A serine is the landmark of this site: it lies where a loop runs into a helix, in the Asp-Ser motif at which proteins of this family are typically phosphorylated. The target is an anti-sigma factor antagonist from Streptomyces.

Target sequence: MIPLPHSPFTLTVEAGPGTVRLHLVGDLDYDTSDELAQHADQCLDTHPDLQDLRLDCTGLRFCDSTGISTLLMIHRKATARNVRLHLDSSPPFLERVLNTTGIRQLFSPAHTSQERDEQASPRDDTL

Starting minibinder, 83 residues: HSSRNLSEKHRRWIDEFIDELYLLFKKDLAHLKKKPGKKYSLSKEEFREMLEDFIEENAEELDPLEAIFKFIEELQKKILNQN

Here is the predicted structure of the unmutated complex.
Amino acid sequence: MIPLPHSPFTLTVEAGPGTVRLHLVGDLDYDTSDELAQHADQCLDTHPDLQDLRLDCTGLRFCDSTGISTLLMIHRKATARNVRLHLDSSPPFLERVLNTTGIRQLFSPAHTSQERDEQASPRDDTL
Amino acid sequence: HSSRNLSEKHRRWIDEFIDELYLLFKKDLAHLKKKPGKKYSLSKEEFREMLEDFIEENAEELDPLEAIFKFIEELQKKILNQN
Repeated sequence: MIPLPHSPFTLTVEAGPGTVRLHLVGDLDYDTSDELAQHADQCLDTHPDLQDLRLDCTGLRFCDSTGISTLLMIHRKATARNVRLHLDSSPPFLERVLNTTGIRQLFSPAHTSQERDEQASPRDDTL
Repeated sequence: HSSRNLSEKHRRWIDEFIDELYLLFKKDLAHLKKKPGKKYSLSKEEFREMLEDFIEENAEELDPLEAIFKFIEELQKKILNQN
């Protein structure tokens, strides 16, 4: 009986037309973030028609600053290839960090429908 | 004084969120190792100065936001491995 734990992190890939979903289960930290980055790179490389890369965070139990750094890197690589990165079902702890650091808007246009009177942030002046 | 690579918008962002960034750094570090005493020597002011230097040094290769979280990762590694 030798069932060694290879990783506290499980990644499942589901590919469809123009969309790839990565199902994240477990902890996204120093030991596991490279695995996610490598699979995201593979998806971007092997799917030239990709429009949306979706990270399903339903099973994500932990994400530290290393995990967030990796998410930002994946976003940059996806953007360079005109692929939109989505964080689906992200847990409240992750949403809080993304919102308090002002980076939530990088991970999808989100739910900015006309249901609110709230002012969206003004356009960024990039000179 | 010479120009800096940080935009005024990013400088204000750091000012606004430095408390949360510093708290995140300390919580992550404590969770990883449980090595008391060593990380108490780094003040928030020192953390911010090191962060701004890191962003400038990597400005050609990393977005400022990506550099912020990369800095936290690298700093934690150095503290845990050394001293």

That serine is target Ser65. On the same face, the target's loops carry Asp29, Tyr30, Asp31, Phe62 and Asp64, while its helices present Ile68, Leu72, Arg76, Val97, Thr100, Thr101 and Ile103.

Every complex described here is a computed model, and every outcome is a prediction rather than a measurement. Each candidate is made from the best design so far, called the parent, and is compared with it.

## Candidate 1: position 66

Glycine in place of Glu66, in the binder's third helix, is predicted to weaken binding. Neither parent nor candidate settles into a reliable position on the target, so contacts cannot explain the result. Glycine generally destabilizes helices, which may contribute.

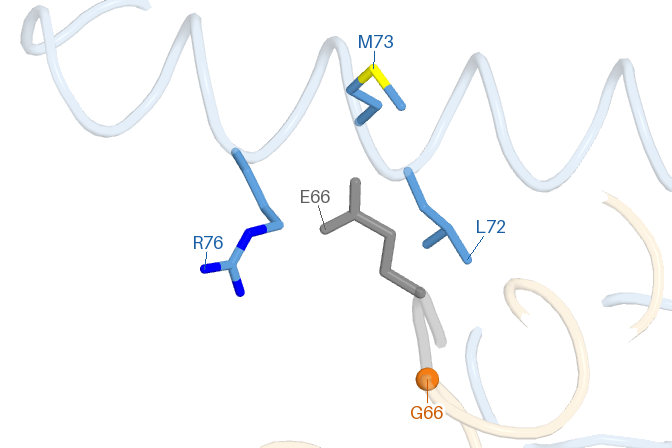
Glycine in place of Glu66, with the old side chain in gray, the new residue in orange, and target Leu72, Met73 and Arg76 in blue. The close-ups each come from a single predicted structure, whose polar contacts are dashed; the text goes by what most predictions agree on, which may be fewer bonds.

## Candidate 2: position 28

With tyrosine in place of Asp28, in the first helix, the binder underperforms in silico. A short acid becomes a large aromatic, but the docking remains too uncertain to say what either one touches. The starting design stays the parent.

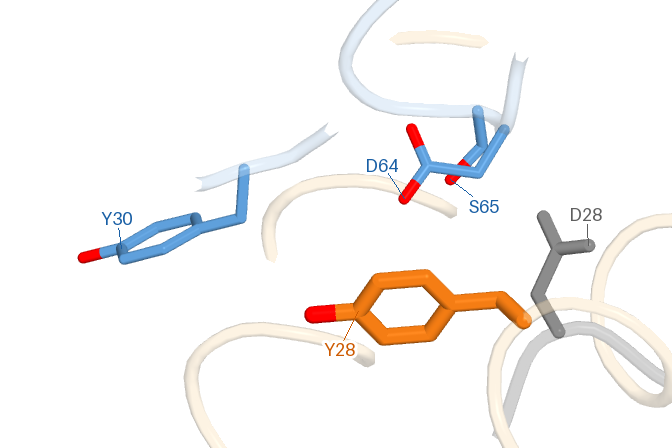
Tyrosine in place of Asp28, shown with target Tyr30, Asp64 and Ser65.

## Candidate 3: positions 62 and 72

This candidate has glutamine in place of Leu62, in a binder loop, and tyrosine in place of Ile72, in the third helix. Together they are predicted to weaken binding. The loop becomes more polar and the helix bulkier, but there is no dependable complex to inspect and no way to divide the cost between them.

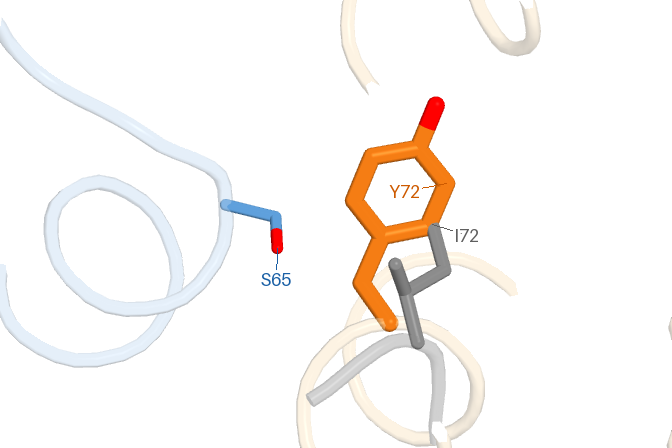
Tyrosine in place of Ile72, shown with target Ser65.

## Candidate 4: position 28

Arginine in place of Asp28 underperforms the parent in silico. The mutation reverses a charge on the first helix and lengthens the side chain. Again the binder's placement is unresolved, so we learn only that aspartate ranks above both arginine and tyrosine here.

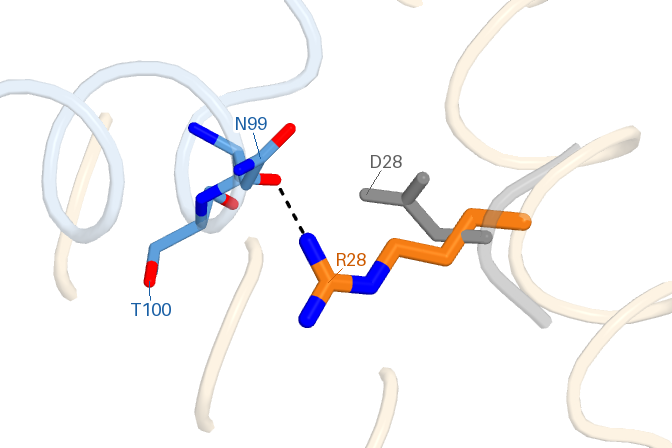
Arginine in place of Asp28, with the old binder laid onto the new pose and target Asn99 and Thr100 drawn.

## Candidate 5: positions 24 and 69

Isoleucine in place of Leu24, in the first helix, and valine in place of Phe69, in the third, are jointly predicted to weaken binding. No trustworthy contacts are available. Both new residues branch at the beta carbon, which helices tend to disfavor, and valine offers much less nonpolar surface than phenylalanine. Either effect could matter, and neither mutation is kept.

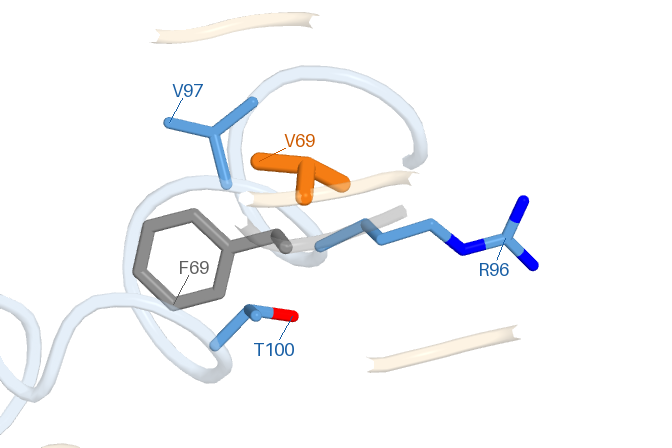
Valine in place of Phe69, with the old binder superposed on the new pose and target Arg96, Val97 and Thr100 drawn.

## Candidate 6: position 36

Tyrosine in place of Pro36, in the first helix, is predicted to strengthen binding. The parent has no well-defined position on the target, whereas this candidate does. Its Tyr36 lies against target Asp31 and forms a hydrogen bond with it.

Tyrosine may suit an exposed acidic loop because it combines a broad ring with a hydrogen bond donor. Removing proline also restores a backbone NH and relaxes the local geometry, so the benefit may come from both sides of the exchange. This candidate becomes the parent.

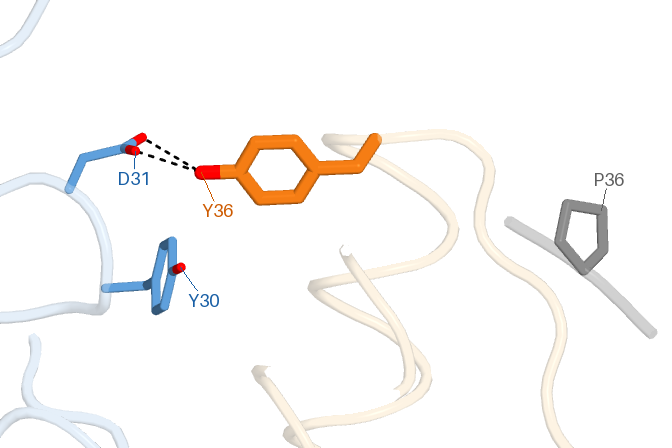
Tyrosine in place of Pro36, with the old binder laid onto the new pose beside target Tyr30 and Asp31.

## Candidate 7: position 17

A binder with arginine in place of Phe17, in the first helix, outperforms its parent in silico. The phenylalanine rests against target Thr100 and Thr101. Arginine gives up that packing and instead makes a hydrogen bond to the backbone of Thr100.

Backbone carbonyls near the end of a helix often lack partners, and a long, positively charged donor can reach them. That plausibly suits this spot better than an aromatic ring does. Arg17 is carried forward with Tyr36.

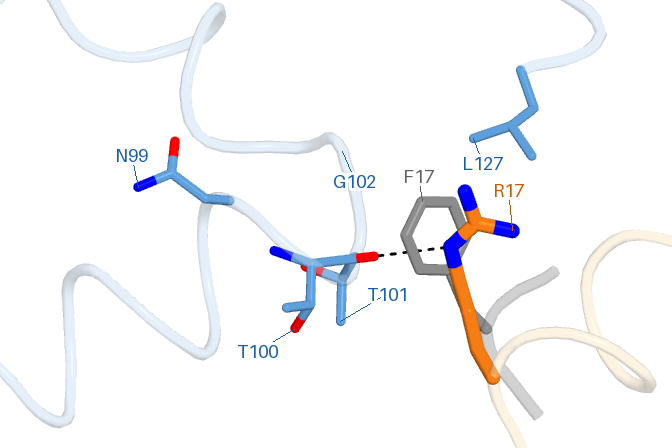
Arginine in place of Phe17, shown with target Asn99, Thr100, Thr101 and Gly102.

## Candidate 8: position 69

Isoleucine in place of Phe69, in the third helix, is predicted to weaken binding. The parent's ring sits among target Ile68, Ser69, Leu72, Val97, Thr101 and Ile103. Isoleucine occupies the same patch but no longer reaches Val97 or Ile103. Elsewhere, binder Arg17 loses its hydrogen bond to the Thr100 backbone, although binder Asp28 moves clear of the like charge on target Asp64.

Being hydrophobic is apparently not enough at position 69: the side chain also needs the reach to span this patch. Phe69 stays.

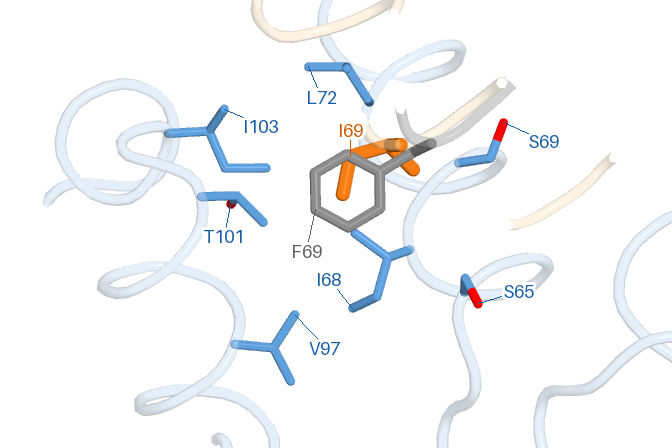
Isoleucine in place of Phe69, among target Ser65, Ile68, Ser69, Leu72, Val97, Thr101 and Ile103.

## Candidate 9: positions 65 and 68

The third helix receives proline in place of Leu65 and phenylalanine in place of the binder's Ile68, and the pair outperforms the parent in silico. Proline touches target Ile103, just as leucine does, and neither residue at binder position 68 holds a lasting contact with the target. The differences appear nearby. Binder Trp13 gains a hydrogen bond to the backbone of target Thr101, and Phe69 trades contact with target Ile103 for contact with Ser65.

Proline is often tolerated at the start of a helix, and the new ring may adjust packing within the binder. An indirect effect on fit is therefore plausible, though neither mutation can be credited alone. Both enter the parent.

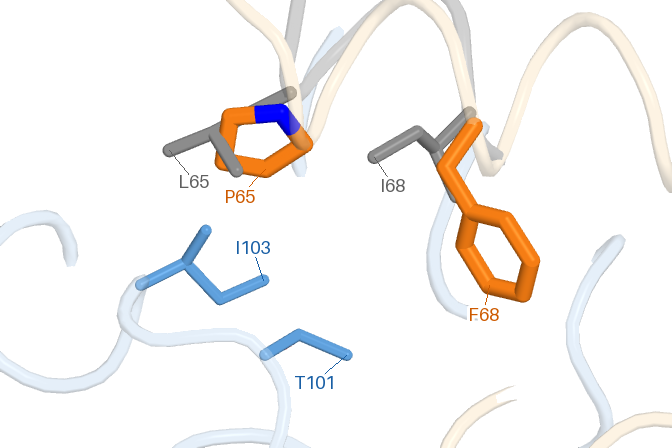
Proline in place of Leu65 and phenylalanine in place of Ile68, shown with target Thr101 and Ile103.

## Candidate 10: positions 28 and 69

Combining glycine in place of Asp28 with tyrosine in place of Phe69 is predicted to weaken binding. From the first helix, the parent's Asp28 sits against target Ser65 and hydrogen bonds to both its side chain and its backbone. Glycine loses all of this. On the third helix, Tyr69 keeps most of the ring's packing, exchanges target Ser69 for Ile103, and hydrogen bonds to Thr101, while binder Trp13 loses its bond to the Thr101 backbone.

Releasing Ser65 is a likely cost, but the added hydroxyl in a largely nonpolar patch could be one too. The parent is unchanged.

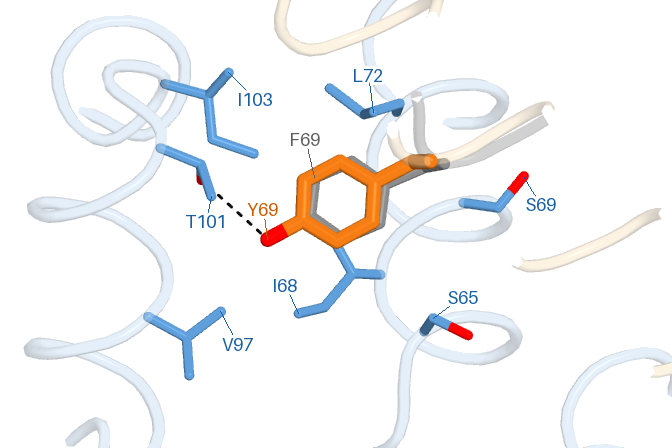
Tyrosine in place of Phe69, among target Ser65, Ile68, Ser69, Leu72, Val97, Thr101 and Ile103.

## Candidate 11: position 66

Tyrosine in place of Glu66, in the third helix, leaves predicted binding about the same. The glutamate forms a salt bridge with target Arg76, whereas tyrosine leans on target Leu72 and Leu106. New nonpolar contact seems roughly to repay the lost charge pair. With no clear gain, the parent keeps Glu66.

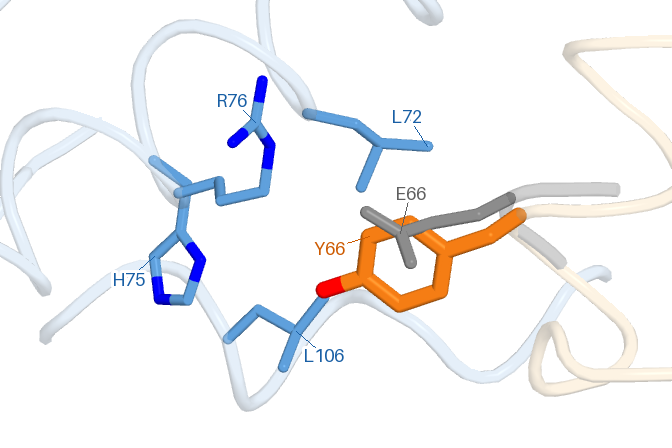
Tyrosine in place of Glu66, shown with target Leu72, His75, Arg76 and Leu106.

## Candidate 12: positions 20 and 72

With threonine in place of Glu20, in the first helix, and histidine in place of Ile72, in the third, the candidate underperforms in silico. Position 20 still touches target Thr100. Histidine keeps the contact with target Ser65 and adds a hydrogen bond to it. Binder Asp28 also comes against target Asp64, and Phe69 reaches Val97 and Ile103.

These added contacts do not explain the decline. The cost of stripping water from histidine, or threonine's modest helix propensity, may outweigh them. Both mutations are dropped.

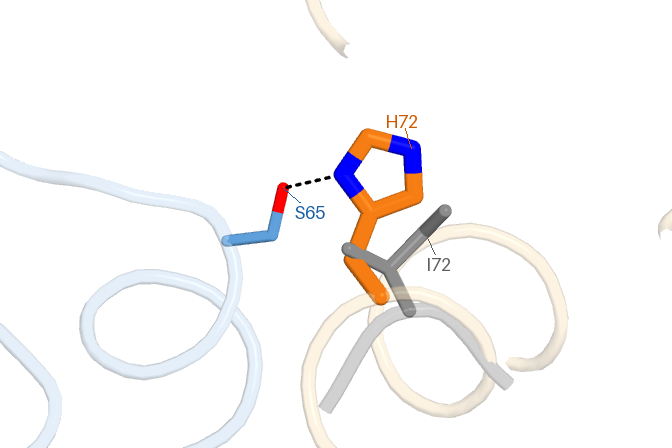
Histidine in place of Ile72, shown with target Ser65.

## Candidate 13: positions 24 and 28

Isoleucine in place of Leu24 and glutamine in place of Asp28, both in the first helix, are predicted to weaken binding. Isoleucine preserves the contact with target Val97. Glutamine, however, lies against target Asp64 and makes none of the aspartate's hydrogen bonds to Ser65.

The surroundings shift as well. Binder Lys27 approaches target Arg96, another positive charge, and binder Phe68 meets Thr101. Phe69 gains target Val97 but slips off Ser69 and Leu72. Although the mutations are not separated here, the result agrees with the other replacements of Asp28 and suggests that a short carboxylate fits Ser65 especially well. The parent stands.

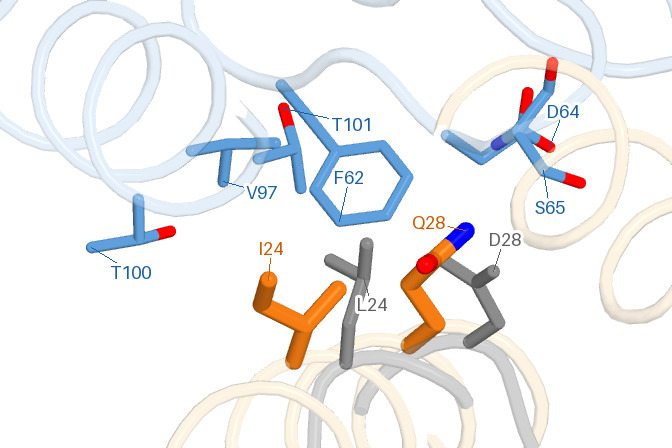
Glutamine in place of Asp28 and isoleucine in place of Leu24, shown with target Phe62, Asp64, Ser65, Val97, Thr100 and Thr101.

## Candidate 14: positions 31 and 80

This candidate carries valine in place of His31, in the first helix, and tyrosine in place of Leu80, in the third. It underperforms in silico. Valine retains the histidine's contact with target Phe62 but cannot reproduce its hydrogen bond to Asp29. Position 80 rests on target Tyr30 either way. Meanwhile, binder Lys35 leaves its salt bridge with target Asp31 for one with Asp27 and a hydrogen bond to Ser7.

A poorer polar match to the acidic loop is a reasonable reading, though the larger residue at position 80 may share the blame. Neither mutation is retained.

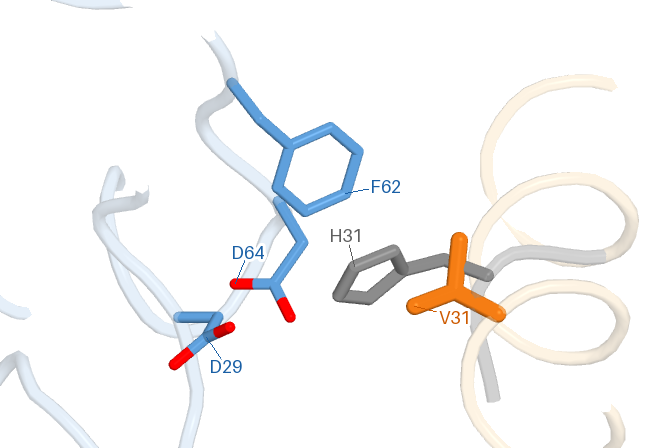
Valine in place of His31, shown with target Asp29, Phe62 and Asp64.

## Candidate 15: positions 66 and 72

Tryptophan in place of Glu66 and tyrosine in place of Ile72, both in the third helix, are predicted to weaken binding greatly. Tryptophan gives up the salt bridge with target Arg76 and lies on target Leu72, while tyrosine stays against Ser65. Hydrogen bonds to the target's backbone disappear, from Trp13 to Thr101 and from Asp28 to Ser65. Phe69 gains target Ile103 and loses Ser69.

Since tyrosine at position 66 loses the same salt bridge at no evident cost, that loss alone is an unlikely explanation. More plausibly, the large rings disturb how the helices seat on the target. The candidate is set aside.

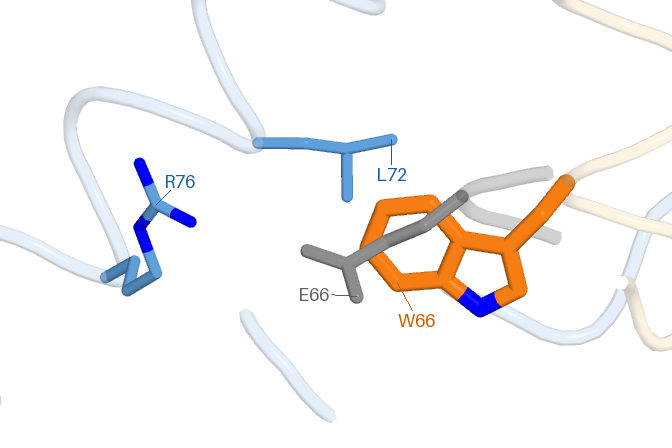
Tryptophan in place of Glu66, shown with target Leu72 and Arg76.

## Candidate 16: positions 20 and 72

With leucine in place of Glu20, in the first helix, and leucine in place of Ile72, in the third, the binder outperforms its parent in silico by a wide margin. The direct partners are unchanged: position 20 touches target Thr100, and position 72 touches target Ser65. Around them, binder Phe69 extends to Val97 and Ile103, and binder Gln76 gains a hydrogen bond to target Asp64.

Leucine favors helices and can cover a threonine methyl group without burying a charge. At position 72 it changes shape without adding volume, which may improve the fit. Phe69 gains the same contacts in candidate 12, so those alone cannot account for the improvement. Neither leucine can be credited alone, and both are kept.

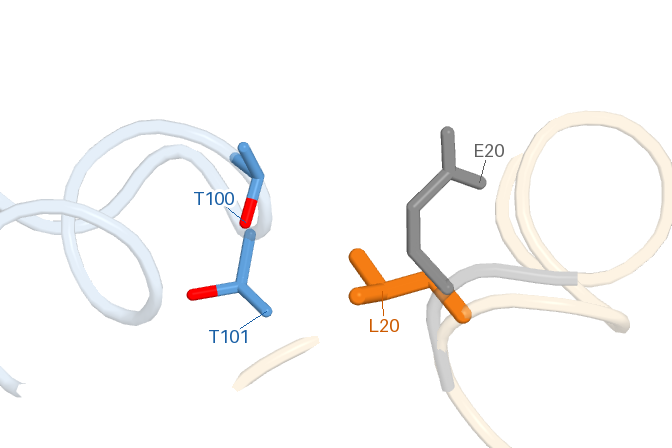
Leucine in place of Glu20, shown with target Thr100 and Thr101.

## What this target wants from a binder

Candidate 16 is the best design overall, with a confidently modeled interface and far stronger predicted binding than the start. It carries the new residues Arg17, Leu20, Tyr36, Pro65, Phe68 and Leu72.

Final sequence: HSSRNLSEKHRRWIDERIDLLYLLFKKDLAHLKKKYGKKYSLSKEEFREMLEDFIEENAEELDPPEAFFKFLEELQKKILNQN

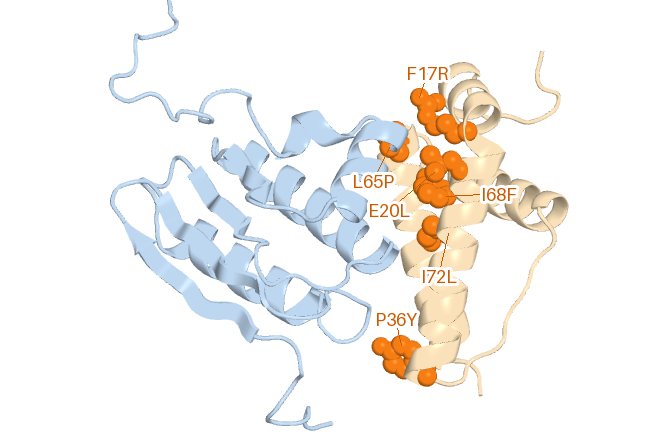
The whole final complex, with the target in pale blue, the binder in pale orange, and side chains that differ from the start as orange spheres.

The predictions favor a pair of helices with a nonpolar center and well-placed polar groups around it. At that center, binder Phe69 spans the patch formed by target Ile68, Leu72, Val97, Thr101 and Ile103. Nonpolar binder residues support it: Leu20 on Thr100, Leu24 on Val97, Pro65 on Ile103, and the binder's own Leu72 on Ser65. Farther along, binder Lys77 and Leu80 cover target Tyr30.

Among polar groups, the models prefer aspartate at position 28 to hold target Ser65, despite the nearby charge of Asp64. Binder Glu73 and Gln76 add hydrogen bonds to the same stretch. The target's Asp29 and Asp31 are best met by donors and positive charge, supplied by His31, Lys35 and Tyr36, and the Thr100 backbone by a long donor such as Arg17. Position 66 is more permissive, accepting glutamate for a salt bridge or tyrosine for packing.

The predictions argue against replacing Asp28, shrinking Phe69 or keeping proline at position 36. They also disfavor rings at position 72 and the loss of a polar side chain at position 31, although that evidence comes only from paired mutations.